Side chain choices for a minibinder against a VOC domain-containing protein

A tyrosine on a strand, with a phenylalanine close by, marks the binding site of this VOC domain-containing protein from Actinomycetes. The site also includes small hydrophobic side chains and loops bearing a lysine and an arginine.

Target sequence: MKVLATLARLYVDDLDRALPALRDLTGREVGKRFGYGDVEVAGIGGFLLVAGTEEALAPFRDVQSTVLVDDLDGLRALLDARGGEIVSGPNRVPTGRNAVVRHPGGVVIEYVEHTA

Starting binder, 93 residues: MSKLAGKKNAPPEEQDKAIEQMAAILKEYEAFQAKIKALIKENGGKAEELKAILDDFADKMLERFSEIAIKAFGGNPHMLFLFVIMFLEMVMQ

The predicted pose of the binder on its target:
Amino acid sequence: MKVLATLARLYVDDLDRALPALRDLTGREVGKRFGYGDVEVAGIGGFLLVAGTEEALAPFRDVQSTVLVDDLDGLRALLDARGGEIVSGPNRVPTGRNAVVRHPGGVVIEYVEHTA
Amino acid sequence: MSKLAGKKNAPPEEQDKAIEQMAAILKEYEAFQAKIKALIKENGGKAEELKAILDDFADKMLERFSEIAIKAFGGNPHMLFLFVIMFLEMVMQ
């Protein structure tokens, strides 16, 4: 299992308030902003911003980062060696699979498999 | 997020249809993107106009993609969020 990318999740109240500092920090622009139910999502530099009210964010807030991998099957070996649990998935999705894992120490990561 | 709170996933058959529909949207976007890139290569002076057309198309495809995902997977917020990330990655190229 190879990590292809890591996206730090930032849960914010409003994208327009949060983005200026991140533009300056990363030197990048936001390509797209997307509505998703009662939240709005944007990617910039290594960050994945999720904006909404506290109520709107509650279902997502427990996940601390999104990690793209080439082969989700490697999670089994990692969990066997180090502990942790699959909280959700693996689930089939259009580009492969995803899973949410709670690792030791309170680490919660969403893994996204991208198969070419 | 009261609209998504307490929602159920669609039956498994509808989830499978939703996955197929979303995959078709991704293919449609890829095909249109390839066409626009070819037109930019032929018409470099119109590159900004053609990029704007692709950008508007991406907005429409994401709306359709998100609507299908919410209907089929509204009871699983982590899975729904993944679909938006996949589309974001594709569009951000």
């Amino acid at each position: 299992m190879k990590v292809l990318a890591t996206l730090a999740r930032l849960y914010v109240d409003d994208l327009d308030r949060a983005l200026p500092a991140l533009r300056d920090l990363t030197g990048r622009e936001v390509g797209k902003r997307f509505g998703y139910g009662d939240v709005e999502v944007a990617g910039i530099g290594g960050f994945l911003l999720v904006a909404g009210t506290e109520e709107a964010l509650a279902p997502f807030r427990d996940v601390q980062s999104t990690v793209l991998v080439d082969d989700l099957d490697g999670l089994r070996a990692l969990l066997d060696a180090r502990g942790g649990e699959i909280v959700s998935g693996p689930n089939r999705v259009p580009t492969g699979r995803n899973a949410v894992v709670r690792h030791p120490g309170g680490v919660v990561i969403e893994y996204v498999e991208h198969t070419a | 997020m009261s609209k998504l709170a307490g929602k159920k996933n669609a039956p498994p058959e509808e989830q499978d249809k939703a996955i197929e529909q979303m995959a078709a949207i991704l293919k449609e976007y890829e095909a249109f993107q390839a066409k626009i890139k070819a037109l930019i290569k032929e018409n470099g002076g119109k590159a900004e106009e053609l990029k704007a057309i692709l950008d508007d198309f991406a907005d429409k495809m994401l709306e359709r993609f998100s609507e299908i995902a919410i209907k089929a997977f509204g009871g699983n917020p982590h899975m729904l969020f993944l679909f938006v990330i996949m589309f974001l990655e594709m569009v951000m190229q």

All structures and binding changes here are computed, not measured in the lab. At the start, the binder's third helix lies across the target's strands, its first helix meets the target's Arg92 to Pro94 loop, and its second reaches target Lys32, Phe34 and Tyr36. Every substitution is in the binder, and each mutant is made from and compared with the incumbent, the best design so far.

Problem: I'm curious whether P77V with H78V is predicted to hold the target more firmly than the starting design does.

Solution: No, about as firmly. In the third helix, Pro77 rests on target Pro59 and Phe60, and His78 on target Val63 and Val100. Neither valine finds a steady partner, which suggests that these contacts are dispensable here. The start remains the incumbent.

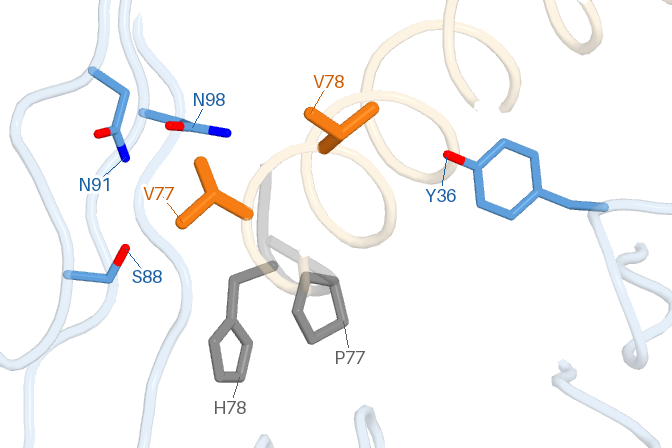
P77V and H78V, with the old binder laid onto the new pose, old side chains gray, new ones orange, and target Tyr36, Ser88, Asn91 and Asn98 blue. Only one of the repeated predictions is pictured each time, with dashes for its possible hydrogen bonds; a bond that most other predictions lack is treated as absent in the text.

Problem: So if I introduce D59K, does predicted binding go down?

Solution: No, it holds steady. Reversing this second-helix charge removes a salt bridge to target Lys32, and binder Asp16 loses its bridge to target Arg92. New contacts may compensate, including hydrogen bonds from binder Asn76 to target Ser88 and Asn91. The substitution is not kept.

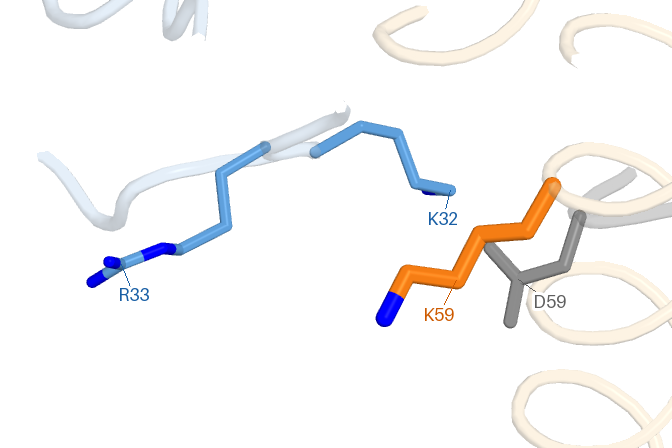
D59K beside target Lys32 and Arg33.

Problem: Does H78R with M86W sacrifice predicted binding strength?

Solution: No, strength is preserved. Binder Arg78 keeps the contact with target Val100 and trades Val63 for a salt bridge to Asp62. Binder Trp86 gives up methionine's packing on target Pro94 and Thr95 and only grazes His114. A gain may offset a loss, but the pair cannot show that. The incumbent stays.

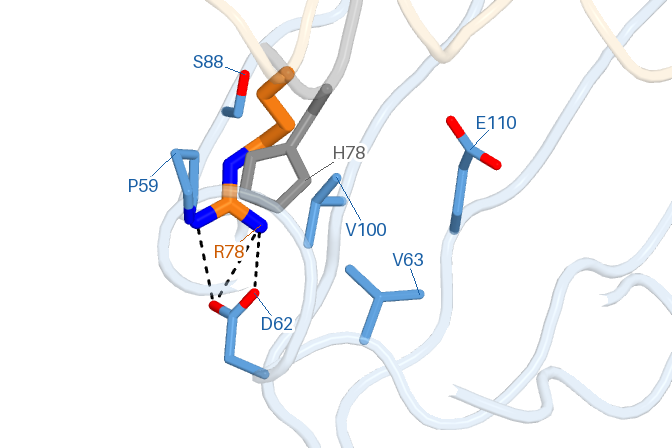
H78R among target Pro59, Asp62, Val63 and Val100.

Problem: Does M1N leave the target bound more firmly in the prediction?

Solution: No, just as firmly. The binder's first residue brushes target Asp38 and Glu55 as methionine, and only Asp38 as asparagine. So loose a chain end probably contributes little either way, and methionine stays.

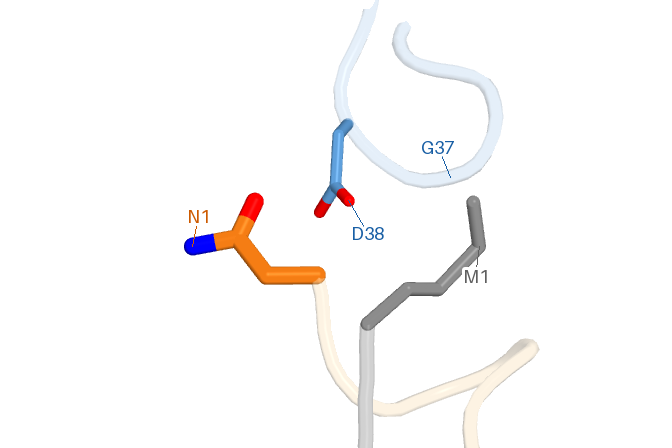
M1N near target Gly37 and Asp38, with the old binder laid onto the new pose.

Problem: And if I introduce M1H, does computed binding go down?

Solution: No, it holds steady. Histidine makes no lasting target contact, but methionine's touch on target Asp38 and Glu55 is faint, so there seems little to lose. The incumbent is unchanged.

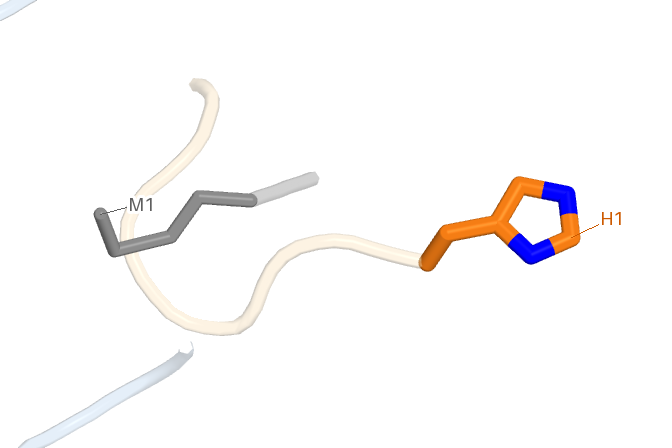
M1H, with the old binder laid onto the new pose and no target residue close enough to draw.

Problem: Does E89Y sacrifice modelled binding strength?

Solution: No, strength improves. On the binder's third helix, Glu89 hardly reaches target Leu68, whereas tyrosine packs against both Ala5 and Leu68. An aromatic ring plausibly suits this nonpolar patch better than a carboxylate, which is costly to shield from water. The pose also shifts, bringing binder Pro77 and Phe81 onto target Tyr36, so the benefit may not be purely local. E89Y is carried forward.

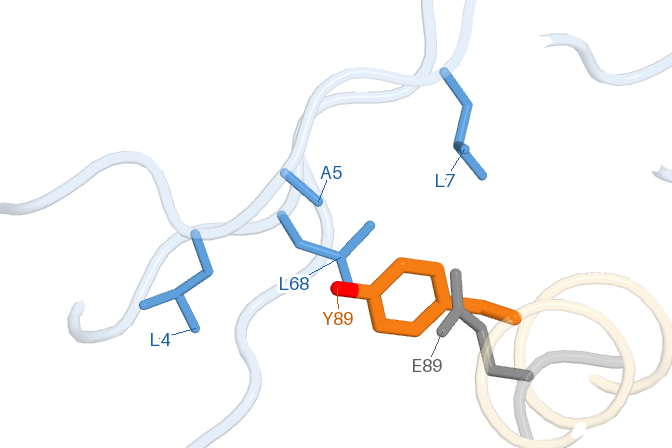
E89Y with target Leu4, Ala5, Leu7 and Leu68.

Problem: I'd appreciate your insight on L62Y: is the target predicted to be bound more firmly than by the incumbent?

Solution: Yes, more firmly. Leucine at this second-helix position lies against target Phe34. Tyrosine retains that packing and adds a hydrogen bond to the backbone of target Gly35, while binder Phe87 and Val91 also come against Phe34. The likely advantage is a side chain that serves both a hydrophobic surface and the polar backbone beside it. L62Y is kept.

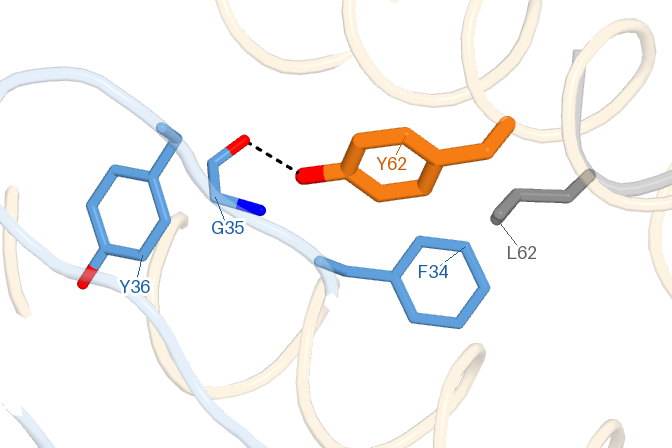
L62Y with target Phe34, Gly35 and Tyr36.

Problem: So if I introduce E20D, does predicted binding go down?

Solution: No, it goes up. Both acids form a salt bridge from the first helix to target Arg92, so the direct contact does not explain the gain. The shorter side chain may adjust the fit nearby: binder Asp16 gains a backbone hydrogen bond with that arginine, although contacts farther away change too. This mutant becomes the incumbent.

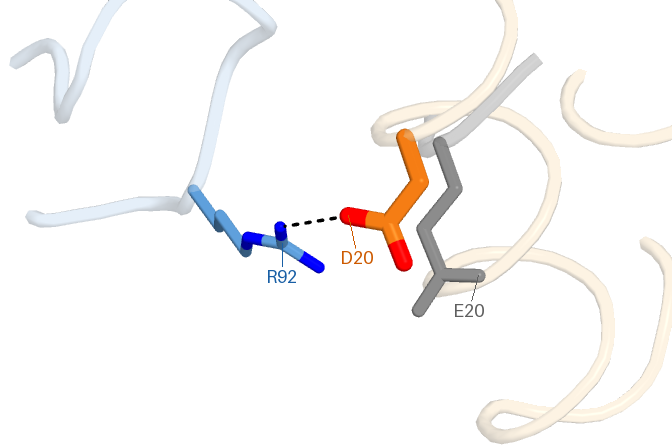
E20D beside target Arg92.

Problem: Does L88Y sacrifice computed binding strength?

Solution: Yes, strength is sacrificed. Binder Leu88 sits on target Phe34, Val41 and Ala42. Tyrosine leaves Val41, reaches target Gly43 and Leu48, and hydrogen bonds to the Gly43 backbone. Meanwhile, binder Tyr89 loses target Ala5 and binder Met92 loses Gly43. The larger ring may unsettle its neighbours at a cost the hydrogen bond cannot repay. Leucine stays.

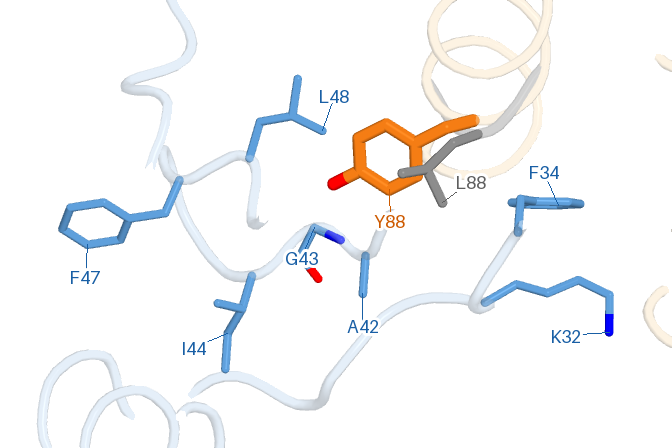
L88Y among target Phe34, Ala42, Gly43 and Leu48.

Problem: I'm curious whether F81L with M86I is predicted to grip the target more firmly than the incumbent does.

Solution: Yes, more firmly. Binder Leu81 keeps phenylalanine's contacts with target Tyr36, Val50 and Phe60 and adds a backbone hydrogen bond with Tyr36. Binder Ile86 retains target Val93 and Val112 but releases Pro94 and Thr95, while binder Leu82 gains both valines. More compact side chains may let the third helix settle better, though neither substitution can be credited alone. Both are carried forward.

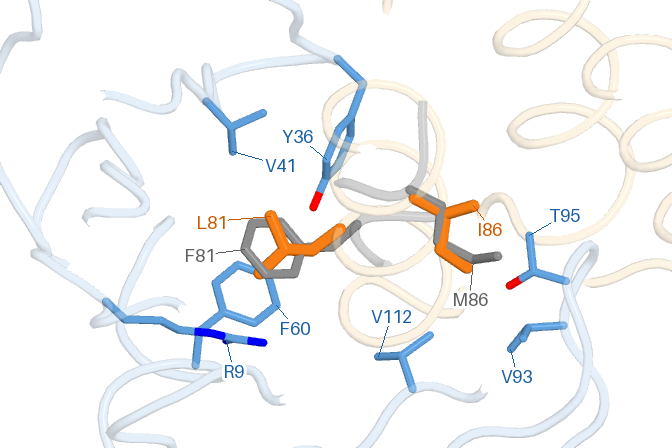
F81L and M86I with target Tyr36, Phe60, Val93 and Val112.

Problem: If I introduce M1S, does modelled binding go down?

Solution: No, it holds steady. The incumbent's Met1 leans on target Gly35, and serine has no stable partner. As with asparagine and histidine, the identity of this residue appears to matter little. The mutant is set aside.

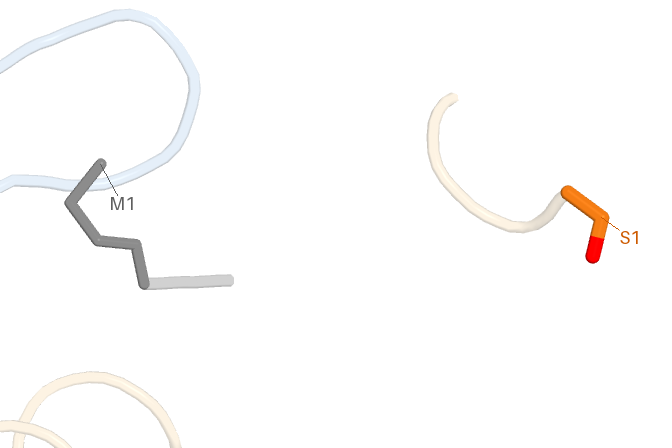
M1S, with the old binder laid onto the new pose and no target residue within drawing range.

Problem: Does F83L sacrifice predicted binding strength?

Solution: No, strength is preserved. Binder Phe83 covers target Val93 and Pro94, while leucine reaches only Pro94. Binder Met79 picks up Val93, perhaps making up for the smaller side chain. The incumbent keeps phenylalanine.

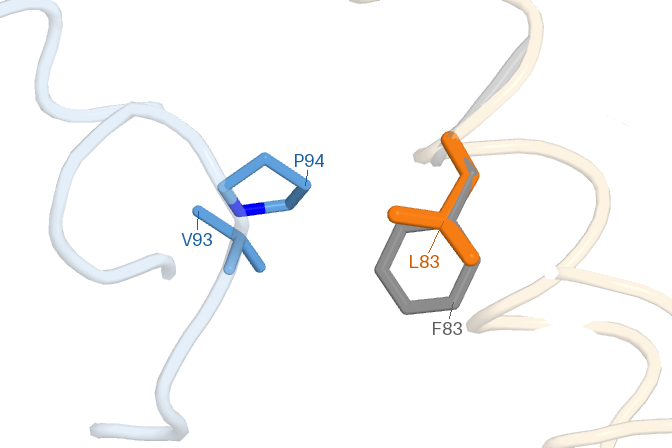
F83L beside target Val93 and Pro94.

Problem: Would you expect L26Y with L82F to bind the target more firmly than the incumbent does?

Solution: No, the prediction is less firmly. On the first helix, Leu26 only skims target Pro94 and Thr95, while tyrosine packs on Thr95 and His114 and hydrogen bonds to the histidine. However, binder Phe82 keeps only target Asn98 and Glu110, losing leucine's hold on Val93 and Val112, and binder Ile86 loses those valines too. Disrupted hydrophobic packing is a plausible cause, but neither substitution is tested alone. Both are dropped.

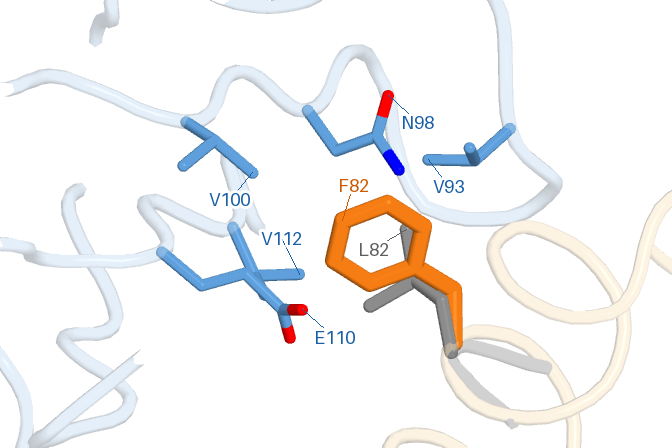
L82F among target Val93, Asn98, Glu110 and Val112.

Problem: So if I introduce I85F, does computed binding go down?

Solution: No, it holds steady. Binder Ile85 touches target Leu48, and phenylalanine extends to Leu7, Thr66 and Leu68 as well. Yet binder Leu81 loses its hydrogen bond with target Tyr36, and binder Tyr89 leaves target His114. The wider coverage may simply balance these losses. Isoleucine stays.

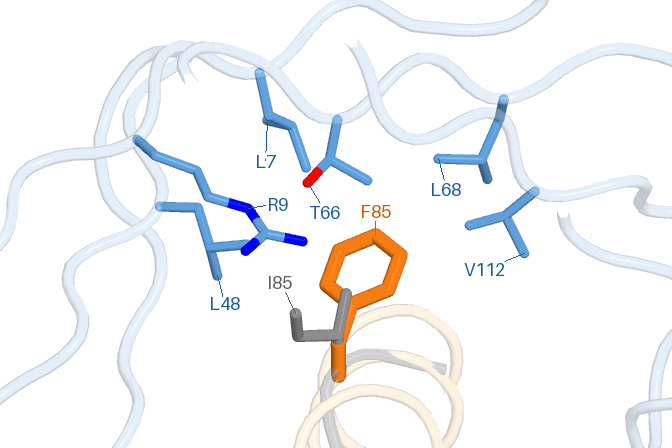
I85F with target Leu7, Leu48, Thr66 and Leu68.

Problem: Does D55S sacrifice modelled binding strength?

Solution: No, strength is preserved. The incumbent's Asp55, on the second helix, rests against target Lys32, and serine hydrogen bonds to that lysine instead. A negative charge seems unnecessary at this position. The incumbent stands.

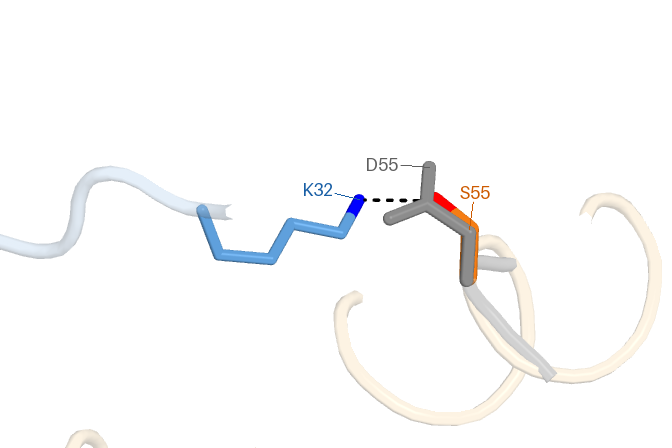
D55S beside target Lys32.

Problem: I wonder whether S2F is predicted to leave the target bound more firmly.

Solution: No, just as firmly. Binder Ser2 scarcely meets target Gly37, whereas phenylalanine lies on target Tyr36 and Val39. Packing from a terminal loop may be worth little, and binder Asp55 also loses touch with target Lys32. Serine is retained.

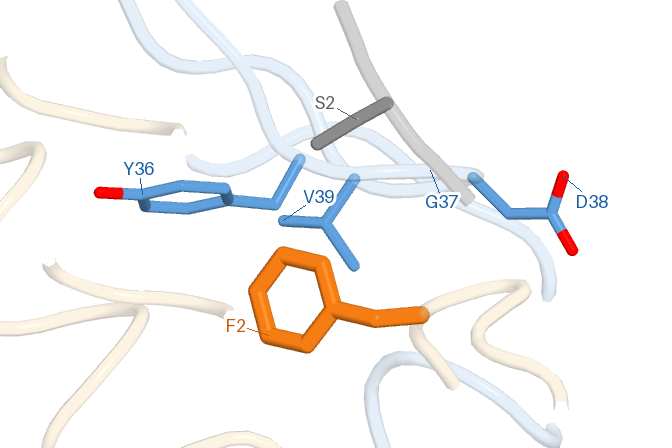
S2F near target Tyr36, Gly37 and Val39, with the old binder laid onto the new pose.

Problem: If I introduce D55Q, does predicted binding go down?

Solution: No, it holds steady. Glutamine lies against target Lys32 as aspartate does. Together with the serine mutant, this suggests a position tolerant of polar side chains of different lengths. The substitution is not adopted.

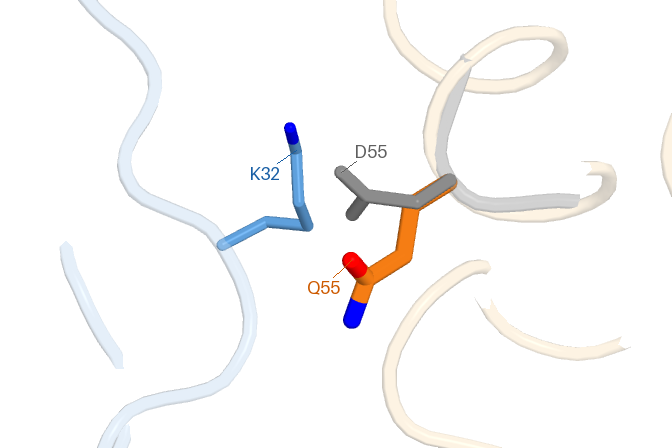
D55Q beside target Lys32.

The best design overall is the F81L and M86I mutant, which also carries E89Y, L62Y and E20D. It is predicted to bind far better than the start, and its interface is modelled with confidence.

Final sequence: MSKLAGKKNAPPEEQDKAIDQMAAILKEYEAFQAKIKALIKENGGKAEELKAILDDFADKMYERFSEIAIKAFGGNPHMLLLFVIIFLYMVMQ

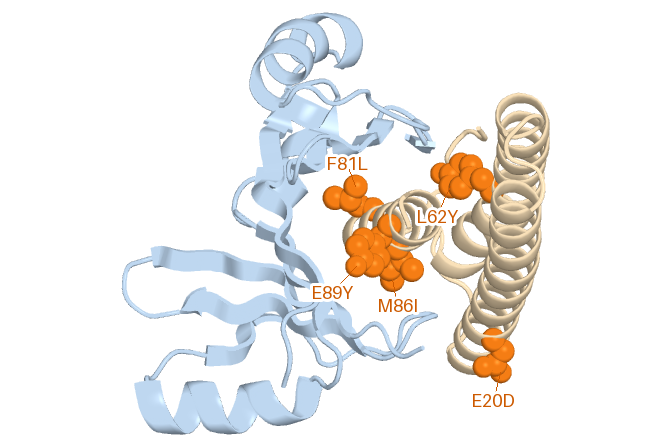
The final complex, with the target pale blue, the binder pale orange and the side chains that differ from the start as orange spheres.

The predictions favor a hydrophobic third helix as the core of the interface, with medium-sized aliphatic side chains at its centre. Binder Leu81 meets target Tyr36, Val50 and Phe60, binder Leu82 and Ile86 share target Val93 and Val112, and binder Val84 and Leu88 cover target Phe34 and Val41. Tyrosine is favored at binder position 89, over target Ala5 and Leu68, and at position 62, where it packs on target Phe34 and bonds to the Gly35 backbone. Acids at binder positions 16 and 20 pair with target Arg92, with aspartate preferred to glutamate at 20.

The predictions argue against tyrosine at binder position 88, and against combining tyrosine at 26 with phenylalanine at 82. They are indifferent to the substitutions tried at binder positions 1, 2, 55, 59, 83 and 85. On this target, a larger side chain is best judged by what its neighbours lose as well as by what it newly touches.